# Reading a minibinder's interface with a thioredoxin family protein

The target is a thioredoxin family protein from *Evansella clarkii*, possibly just one domain of it, and the binder is a helical miniprotein of 88 residues.

Target sequence: MMLNCFLWEGKILKKINSGRELSKIIEDSREPLLVYAFTPMCGTCRLAKQLLVVLEQTEGVPAIIEIDINYFKEEAAKWEISSVPCLLYIENSELRDKVYAFESVTKLYSFAKEQ

Starting binder: PFAITAAEEDRLRRLYRRAGRDDADTIAERRRERIREIVATSESQSEAERLIKLAMYEQIIRVAPGDPDIERELVDVFRDIIARFRAQ

A model of the two together, with the target as the first chain:
Amino acid sequence: MMLNCFLWEGKILKKINSGRELSKIIEDSREPLLVYAFTPMCGTCRLAKQLLVVLEQTEGVPAIIEIDINYFKEEAAKWEISSVPCLLYIENSELRDKVYAFESVTKLYSFAKEQ
Amino acid sequence: PFAITAAEEDRLRRLYRRAGRDDADTIAERRRERIREIVATSESQSEAERLIKLAMYEQIIRVAPGDPDIERELVDVFRDIIARFRAQ
Repeated sequence: MMLNCFLWEGKILKKINSGRELSKIIEDSREPLLVYAFTPMCGTCRLAKQLLVVLEQTEGVPAIIEIDINYFKEEAAKWEISSVPCLLYIENSELRDKVYAFESVTKLYSFAKEQ
Repeated sequence: PFAITAAEEDRLRRLYRRAGRDDADTIAERRRERIREIVATSESQSEAERLIKLAMYEQIIRVAPGDPDIERELVDVFRDIIARFRAQ
């Protein structure tokens, strides 16, 4: 239940930098996984990331990893990611659902839990 | 029934105003409505606690981005509120 040293200091999601690394994590995962797709030039992605850092620290929420979609063109096409920010729910190596609206962290919690 | 105390409300509204918000009463009213809805609709106290915590931290992110002193004070107030909710 304890926050890290400062709410926003060191608040990072695990960033995955290659399609091979991403595929391995997805294939090895026995539990649901959340993948957050962003770009550095995305004005709303900073707020989205802050919400996801808080969400990940909540009991019952799957691990969240982040990818800069500029380096994941095959995945963007495969998962039909049409804009960022985007949160993808992956279970059993399959995309189950995705959401583009980061309206509230409680709706993101429902998305993360109810798959 | 769980409620944020008048002292906690006063401190939160003062912090919202220190963050430059001229809509502090609206922020407080929406927070109360959101917490009430979470309590009324959650299936367990543990789920309500998780959702209340998320809603409070989201409020910090949206209300006082980039002011670490105000953020810390908001976290301190919310941490005490959440601990009191958990102890019920």

All structures and binding effects here are computed predictions, and none has been measured.

The binder rests mainly on its third helix. Its L54 sits among the target's V54, L55, T58, V105 and Y109, and its L51 lies against target T106 and Y109. Farther along, binder Y57 touches target V54, I60 and I61 meet target W8, and I61 also reaches target Q50.

Polar contacts surround this largely hydrophobic patch. Binder R50 forms a salt bridge with target E59 and a hydrogen bond to Y109, close to the like charge of target K113. Binder E58 and R62 hydrogen-bond to the target backbone at V105 and E103, respectively. From helix 2, binder R34 bonds to target T106.

Each candidate changes the binder and is compared with the reference, the best design up to that point.

## L54I, E58K, R62N and R79Y

The predicted effect of L54I, E58K, R62N and R79Y on binding is strongly detrimental. No reliable pose emerges, so the new contacts are unknown. Binder L54, E58 and R62 all touch the target in the reference, whereas R79 makes no lasting contact. Reversing the charge at 58 could spoil its bond to the target's V105 backbone, but no change can be blamed individually.

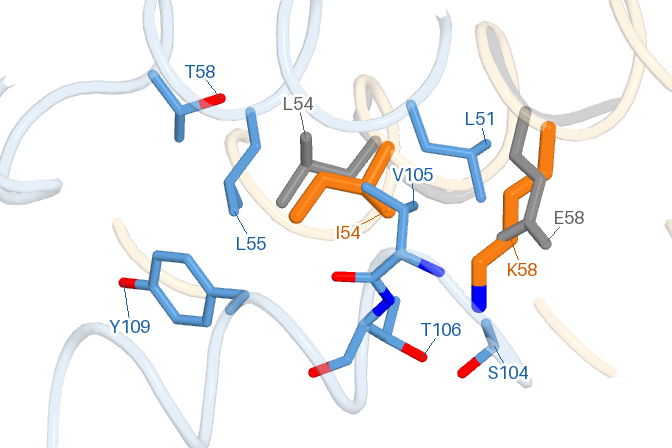
L54I and E58K overlaid on the earlier pose near target L51, L55, V105 and Y109, with old side chains gray, new ones orange and target residues blue. Only one of the repeated predictions is pictured each time, with dashes for its possible hydrogen bonds; some don't hold up in repeat predictions, and the text doesn't count them.

## R50L

Swap in R50L and the design is predicted to be a far weaker binder. The model cannot place it with confidence. Leucine can supply neither arginine's salt bridge to target E59 nor its hydrogen bond to Y109, which suggests that this spot needs a long, positively charged side chain despite the nearby target K113.

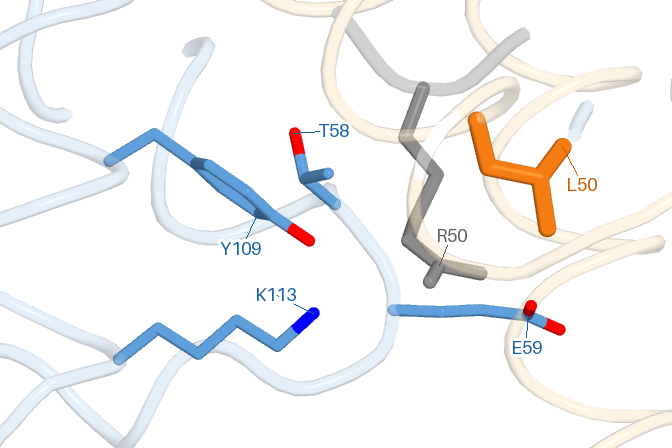
R50L overlaid on the earlier pose, with target T58, E59, Y109 and K113.

## R34Q, Y57E, E58Q and V75I

Together, R34Q, Y57E, E58Q and V75I are predicted to reduce affinity sharply. Again the pose is uncertain. The changes alter the binder's partners for target T106, V54 and the V105 backbone, while V75 has no stable contact to lose. Putting a charge beside the target's hydrophobic V54 may be costly, though this candidate cannot isolate that.

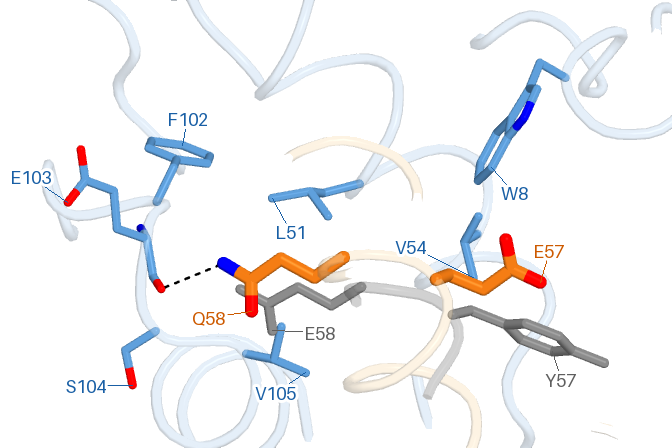
E58Q and Y57E near target W8, L51, V54 and V105.

## R86M

Computed against the reference, R86M comes out flat for binding. Neither arginine nor methionine at this helix 4 position keeps contact with the target, which probably explains the indifference. The reference stays.

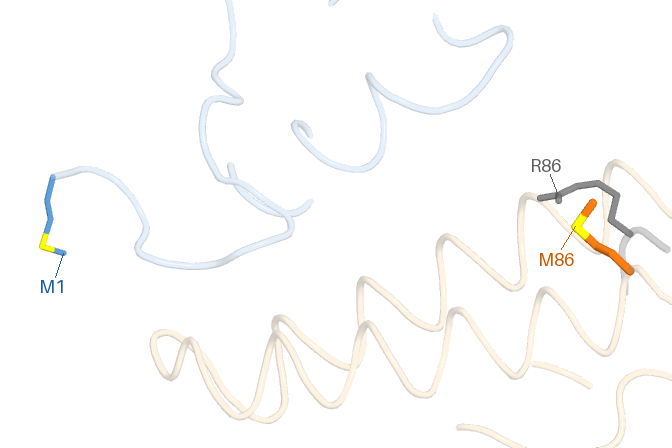
R86M with target M1.

## A55V

Given A55V, predicted binding rises. Alanine and valine at this helix 3 position both only graze target V105 and T106. Elsewhere, binder R34 gains a hydrogen bond to target S104, while binder E58 stops leaning on that serine. The larger side chain may settle the helices a little differently, although its own contacts do not explain the gain. A55V is carried forward in the new reference.

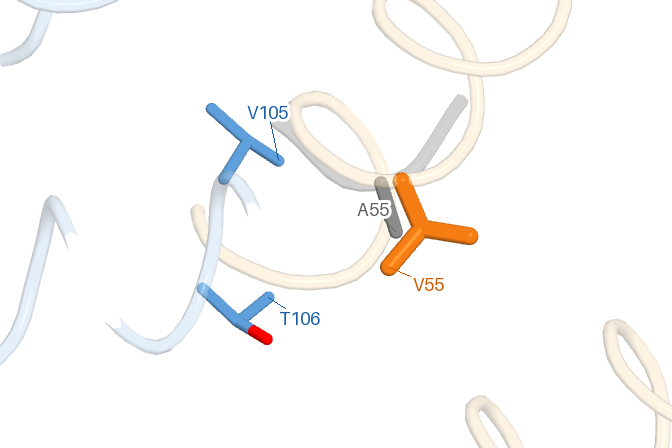
A55V beside target V105 and T106.

## I38Y

Following I38Y, the binder is expected to bind much more weakly. Isoleucine on helix 2 just brushes target T106, whereas tyrosine presses against it and forms a hydrogen bond. Binder E47 and I61 also gain packing on target Y109 and L51, respectively. These contacts do not account for the loss, and a busier interface need not be a better one.

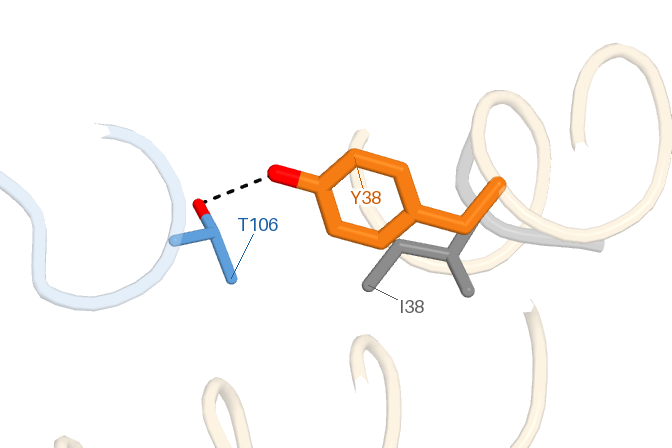
I38Y beside target T106.

## M56L

The modelled effect of M56L on binding is neutral. Neither side chain at this helix 3 position holds on to the target. The same extra packing by binder E47 and I61 appears here, with no evident benefit, and the change is not kept.

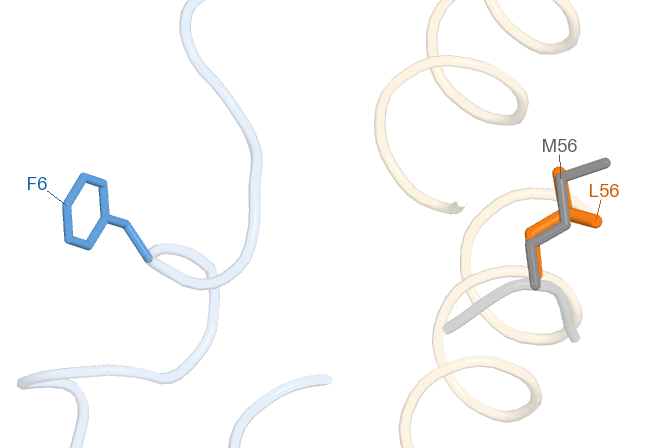
M56L with target F6.

## R34K

Swap in R34K and the model gives a weaker binder. Arginine hydrogen-bonds to target S104 and T106, while lysine makes no persistent contact. The charge is the same, so the difference probably lies in arginine's reach and its broad guanidinium group, which can engage neighboring hydroxyls together.

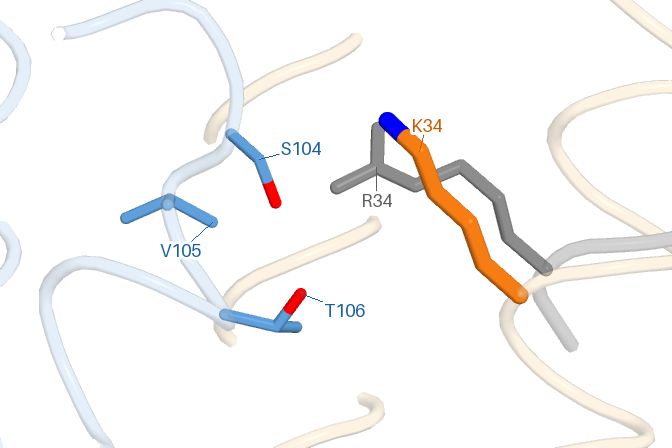
R34K near target S104, V105 and T106.

## R34N, D67N, E71Q and R79V

The set R34N, D67N, E71Q and R79V is predicted to lower affinity. The short asparagine at 34 loses the bonds to target S104 and T106, and binder R50 loses its bond to Y109. Binder Q71 picks up packing on target W8, while positions 67 and 79 stay out of contact. The loss at 34 echoes R34K and may be part of the cause.

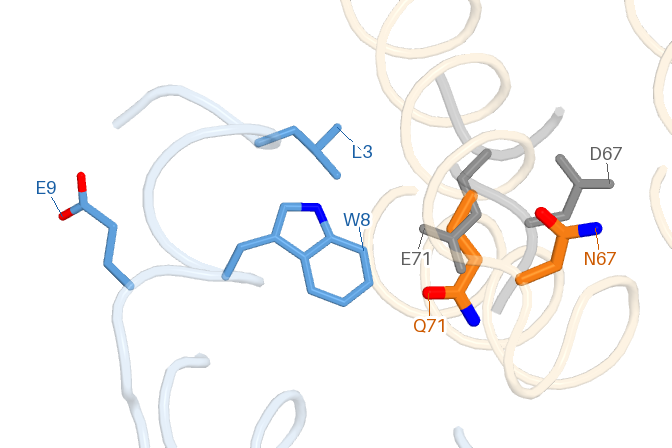
E71Q and D67N near target L3, W8 and E9.

## R79A

In the computed comparison, R79A is level with the reference. Alanine on helix 4 only skims target M1, where arginine had no lasting contact. Binder R50 loses both its bond to target Y109 and its closeness to K113, so either these effects offset each other or that bond matters less than the salt bridge, which survives.

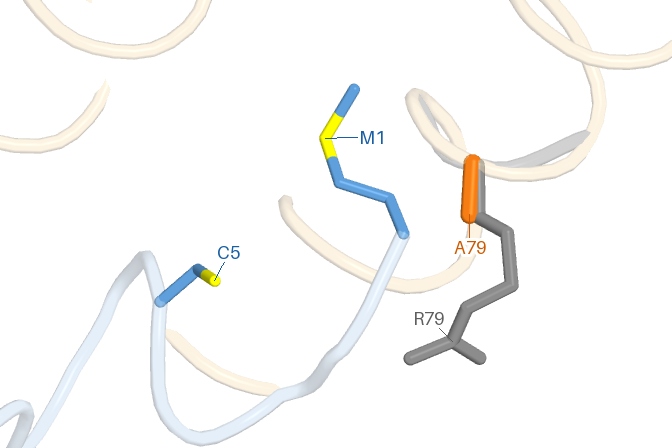
R79A with target M1 and C5.

## R62K

With R62K, predicted binding holds steady. Lysine still lies against target L47 and bonds to the E103 backbone, losing only the bond to the F102 backbone. A long side chain ending in a positive hydrogen-bond donor seems sufficient here. The reference keeps arginine.

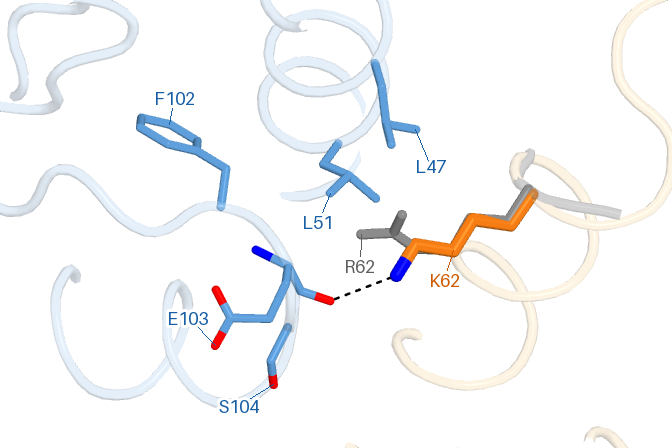
R62K near target L47, F102 and E103.

## R34K, M56L, Y57Q and A83E

Following R34K, M56L, Y57Q and A83E, the binder is predicted to bind more strongly. The new contacts center on F6, in a loop near the target's N-terminus. Binder Q57 gives up tyrosine's packing on target W8, keeps V54, and both touches F6 and hydrogen-bonds to its backbone. Binder L56, K53 and F78 now pack against F6 too, while K34 and E83 make no sustained contact.

Alone, R34K hurt and M56L was neutral in the predictions. That makes Y57Q a plausible contributor, with its amide holding the loop where leucine can meet the ring, but it is never tested alone. All four changes enter the reference.

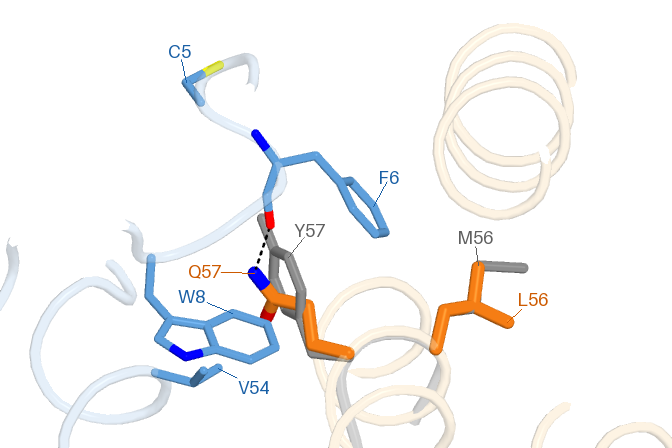
Y57Q and M56L with target C5, F6, W8 and V54.

## L51F, Q57N, I61V and D69E

The predicted effect of L51F, Q57N, I61V and D69E is severely detrimental. Binder F51 keeps target Y109 but loses T106. The shorter N57 loses the F6 backbone bond, and the smaller V61 loses target W8 and L51. Binder L54 also slips off target V54 and L55, while position 69 remains out of contact. The fit appears to loosen along helix 3, with no single culprit identifiable.

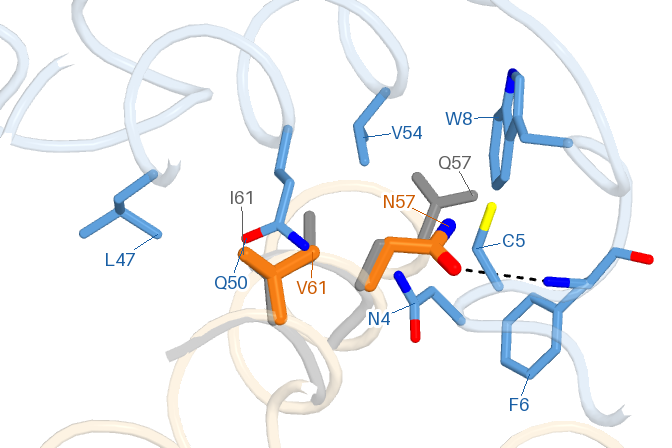
I61V and Q57N near target F6, W8, Q50 and V54.

## E47V, L54M, I60L and R79Q

Swap in E47V, L54M, I60L and R79Q and the expected result is a much weaker binder. The pose shifts. Binder M54 trades target Y109 for L51, L60 only grazes F6, and binder R50 loses its salt bridge to E59. New contacts form, including binder V47 on target T58 and hydrogen bonds from binder E37 and E43, but they apparently cannot make up for the disturbed center. Position 79 still makes no stable contact.

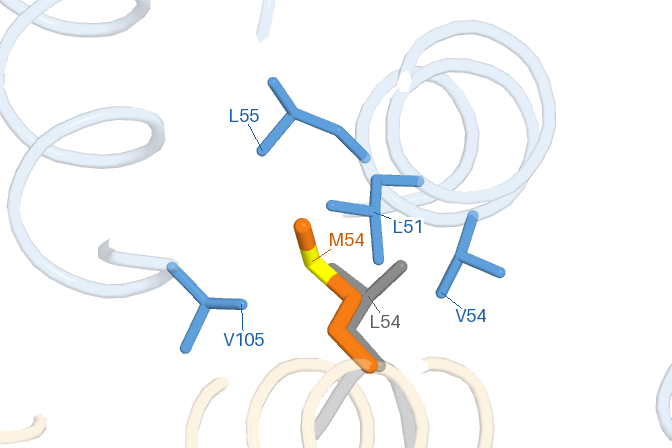
L54M, with the old binder overlaid on the new pose, among target L51, V54, L55 and V105.

## R31L, L56M, D67N and D69T

Combined, R31L, L56M, D67N and D69T are modelled as reducing affinity. Of these binder positions, only 56 touches the target in the reference, and restoring methionine removes its packing on F6. Binder K53 also leaves F6, though K34 gains a bond to target T106. Leucine at 56 may matter once the loop is engaged, but the other changes could contribute.

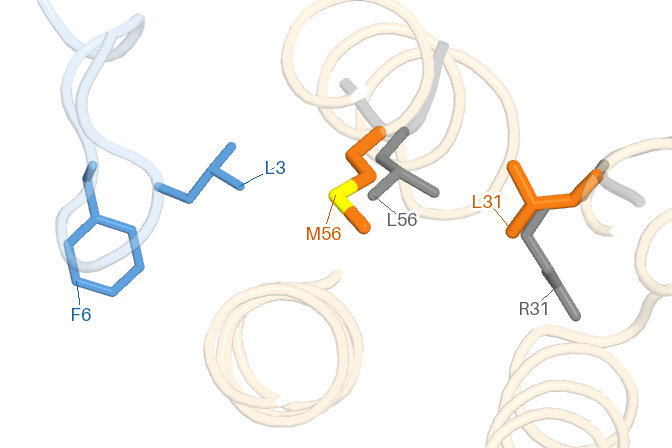
L56M and R31L with target L3 and F6.

## R50E, E58W, R62F and I82P

Computed against the reference, R50E, E58W, R62F and I82P are strongly negative for binding. No dependable pose is found. Glutamate at 50 would face the like charge of target E59, aromatic rings replace the binder's polar partners for the target backbone, and proline could disrupt helix 4. Any of these might be responsible.

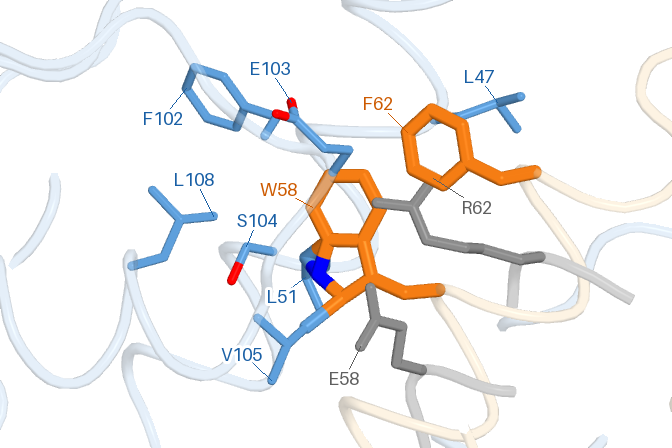
E58W and R62F near target L47, L51, E103 and V105.

## D10R

Given D10R, predicted binding drops steeply. Neither residue at this helix 1 position has a lasting target contact. Binder K53 and R62 lose packing on target F6 and E103, respectively, which hardly explains so large a fall. The charge reversal may disturb the binder's own structure.

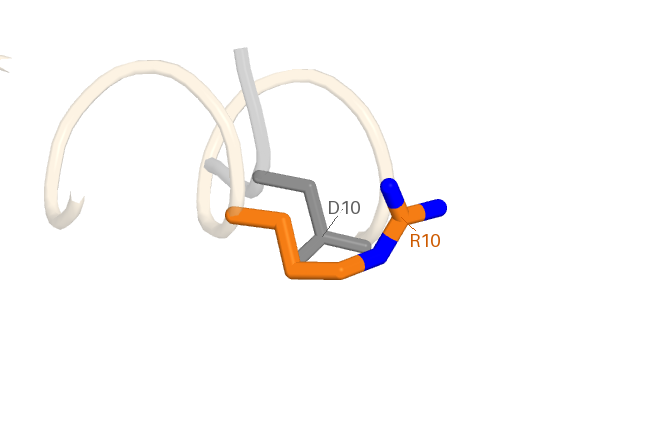
D10R, with no target residue near enough to be drawn.

## The best design

The best design carries A55V together with R34K, M56L, Y57Q and A83E. It is predicted to bind far better than the start, with a confidently modelled interface.

Final binder: PFAITAAEEDRLRRLYRRAGRDDADTIAERRREKIREIVATSESQSEAERLIKLVLQEQIIRVAPGDPDIERELVDVFRDIIERFRAQ

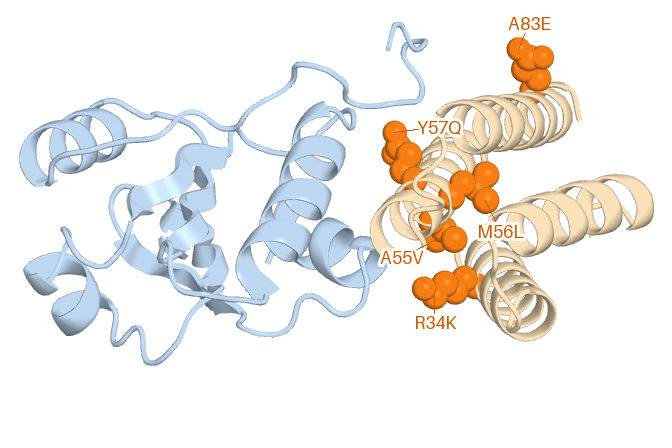
The final complex, with the target pale blue, the binder pale orange and side chains that differ from the start as orange spheres.

## What this target wants

The predictions favor a helix that lays aliphatic side chains along the target's hydrophobic surface: binder L51 on target T106 and Y109, binder L54 on target V54, L55, V105 and Y109, and binder I61 on target W8, Q50 and L51. Valine is preferred over alanine at binder 55. They also favor enclosing target F6 with binder K53, L56, I60, V75 and F78, while Q57 bonds to its backbone.

Around that core, the models favor arginine at binder 50 for target E59, glutamate at 58 for the V105 backbone, and arginine or lysine at 62 for the E103 backbone. Arginine at 34 beats lysine in isolation, though the best design does without it. Positions 79 and 86 tolerate the single changes tried.

The predictions argue against leucine at binder 50, tyrosine at 38 and arginine at 10. Reshaping 54 or replacing E58 also looks risky, although those changes were only tried in combination.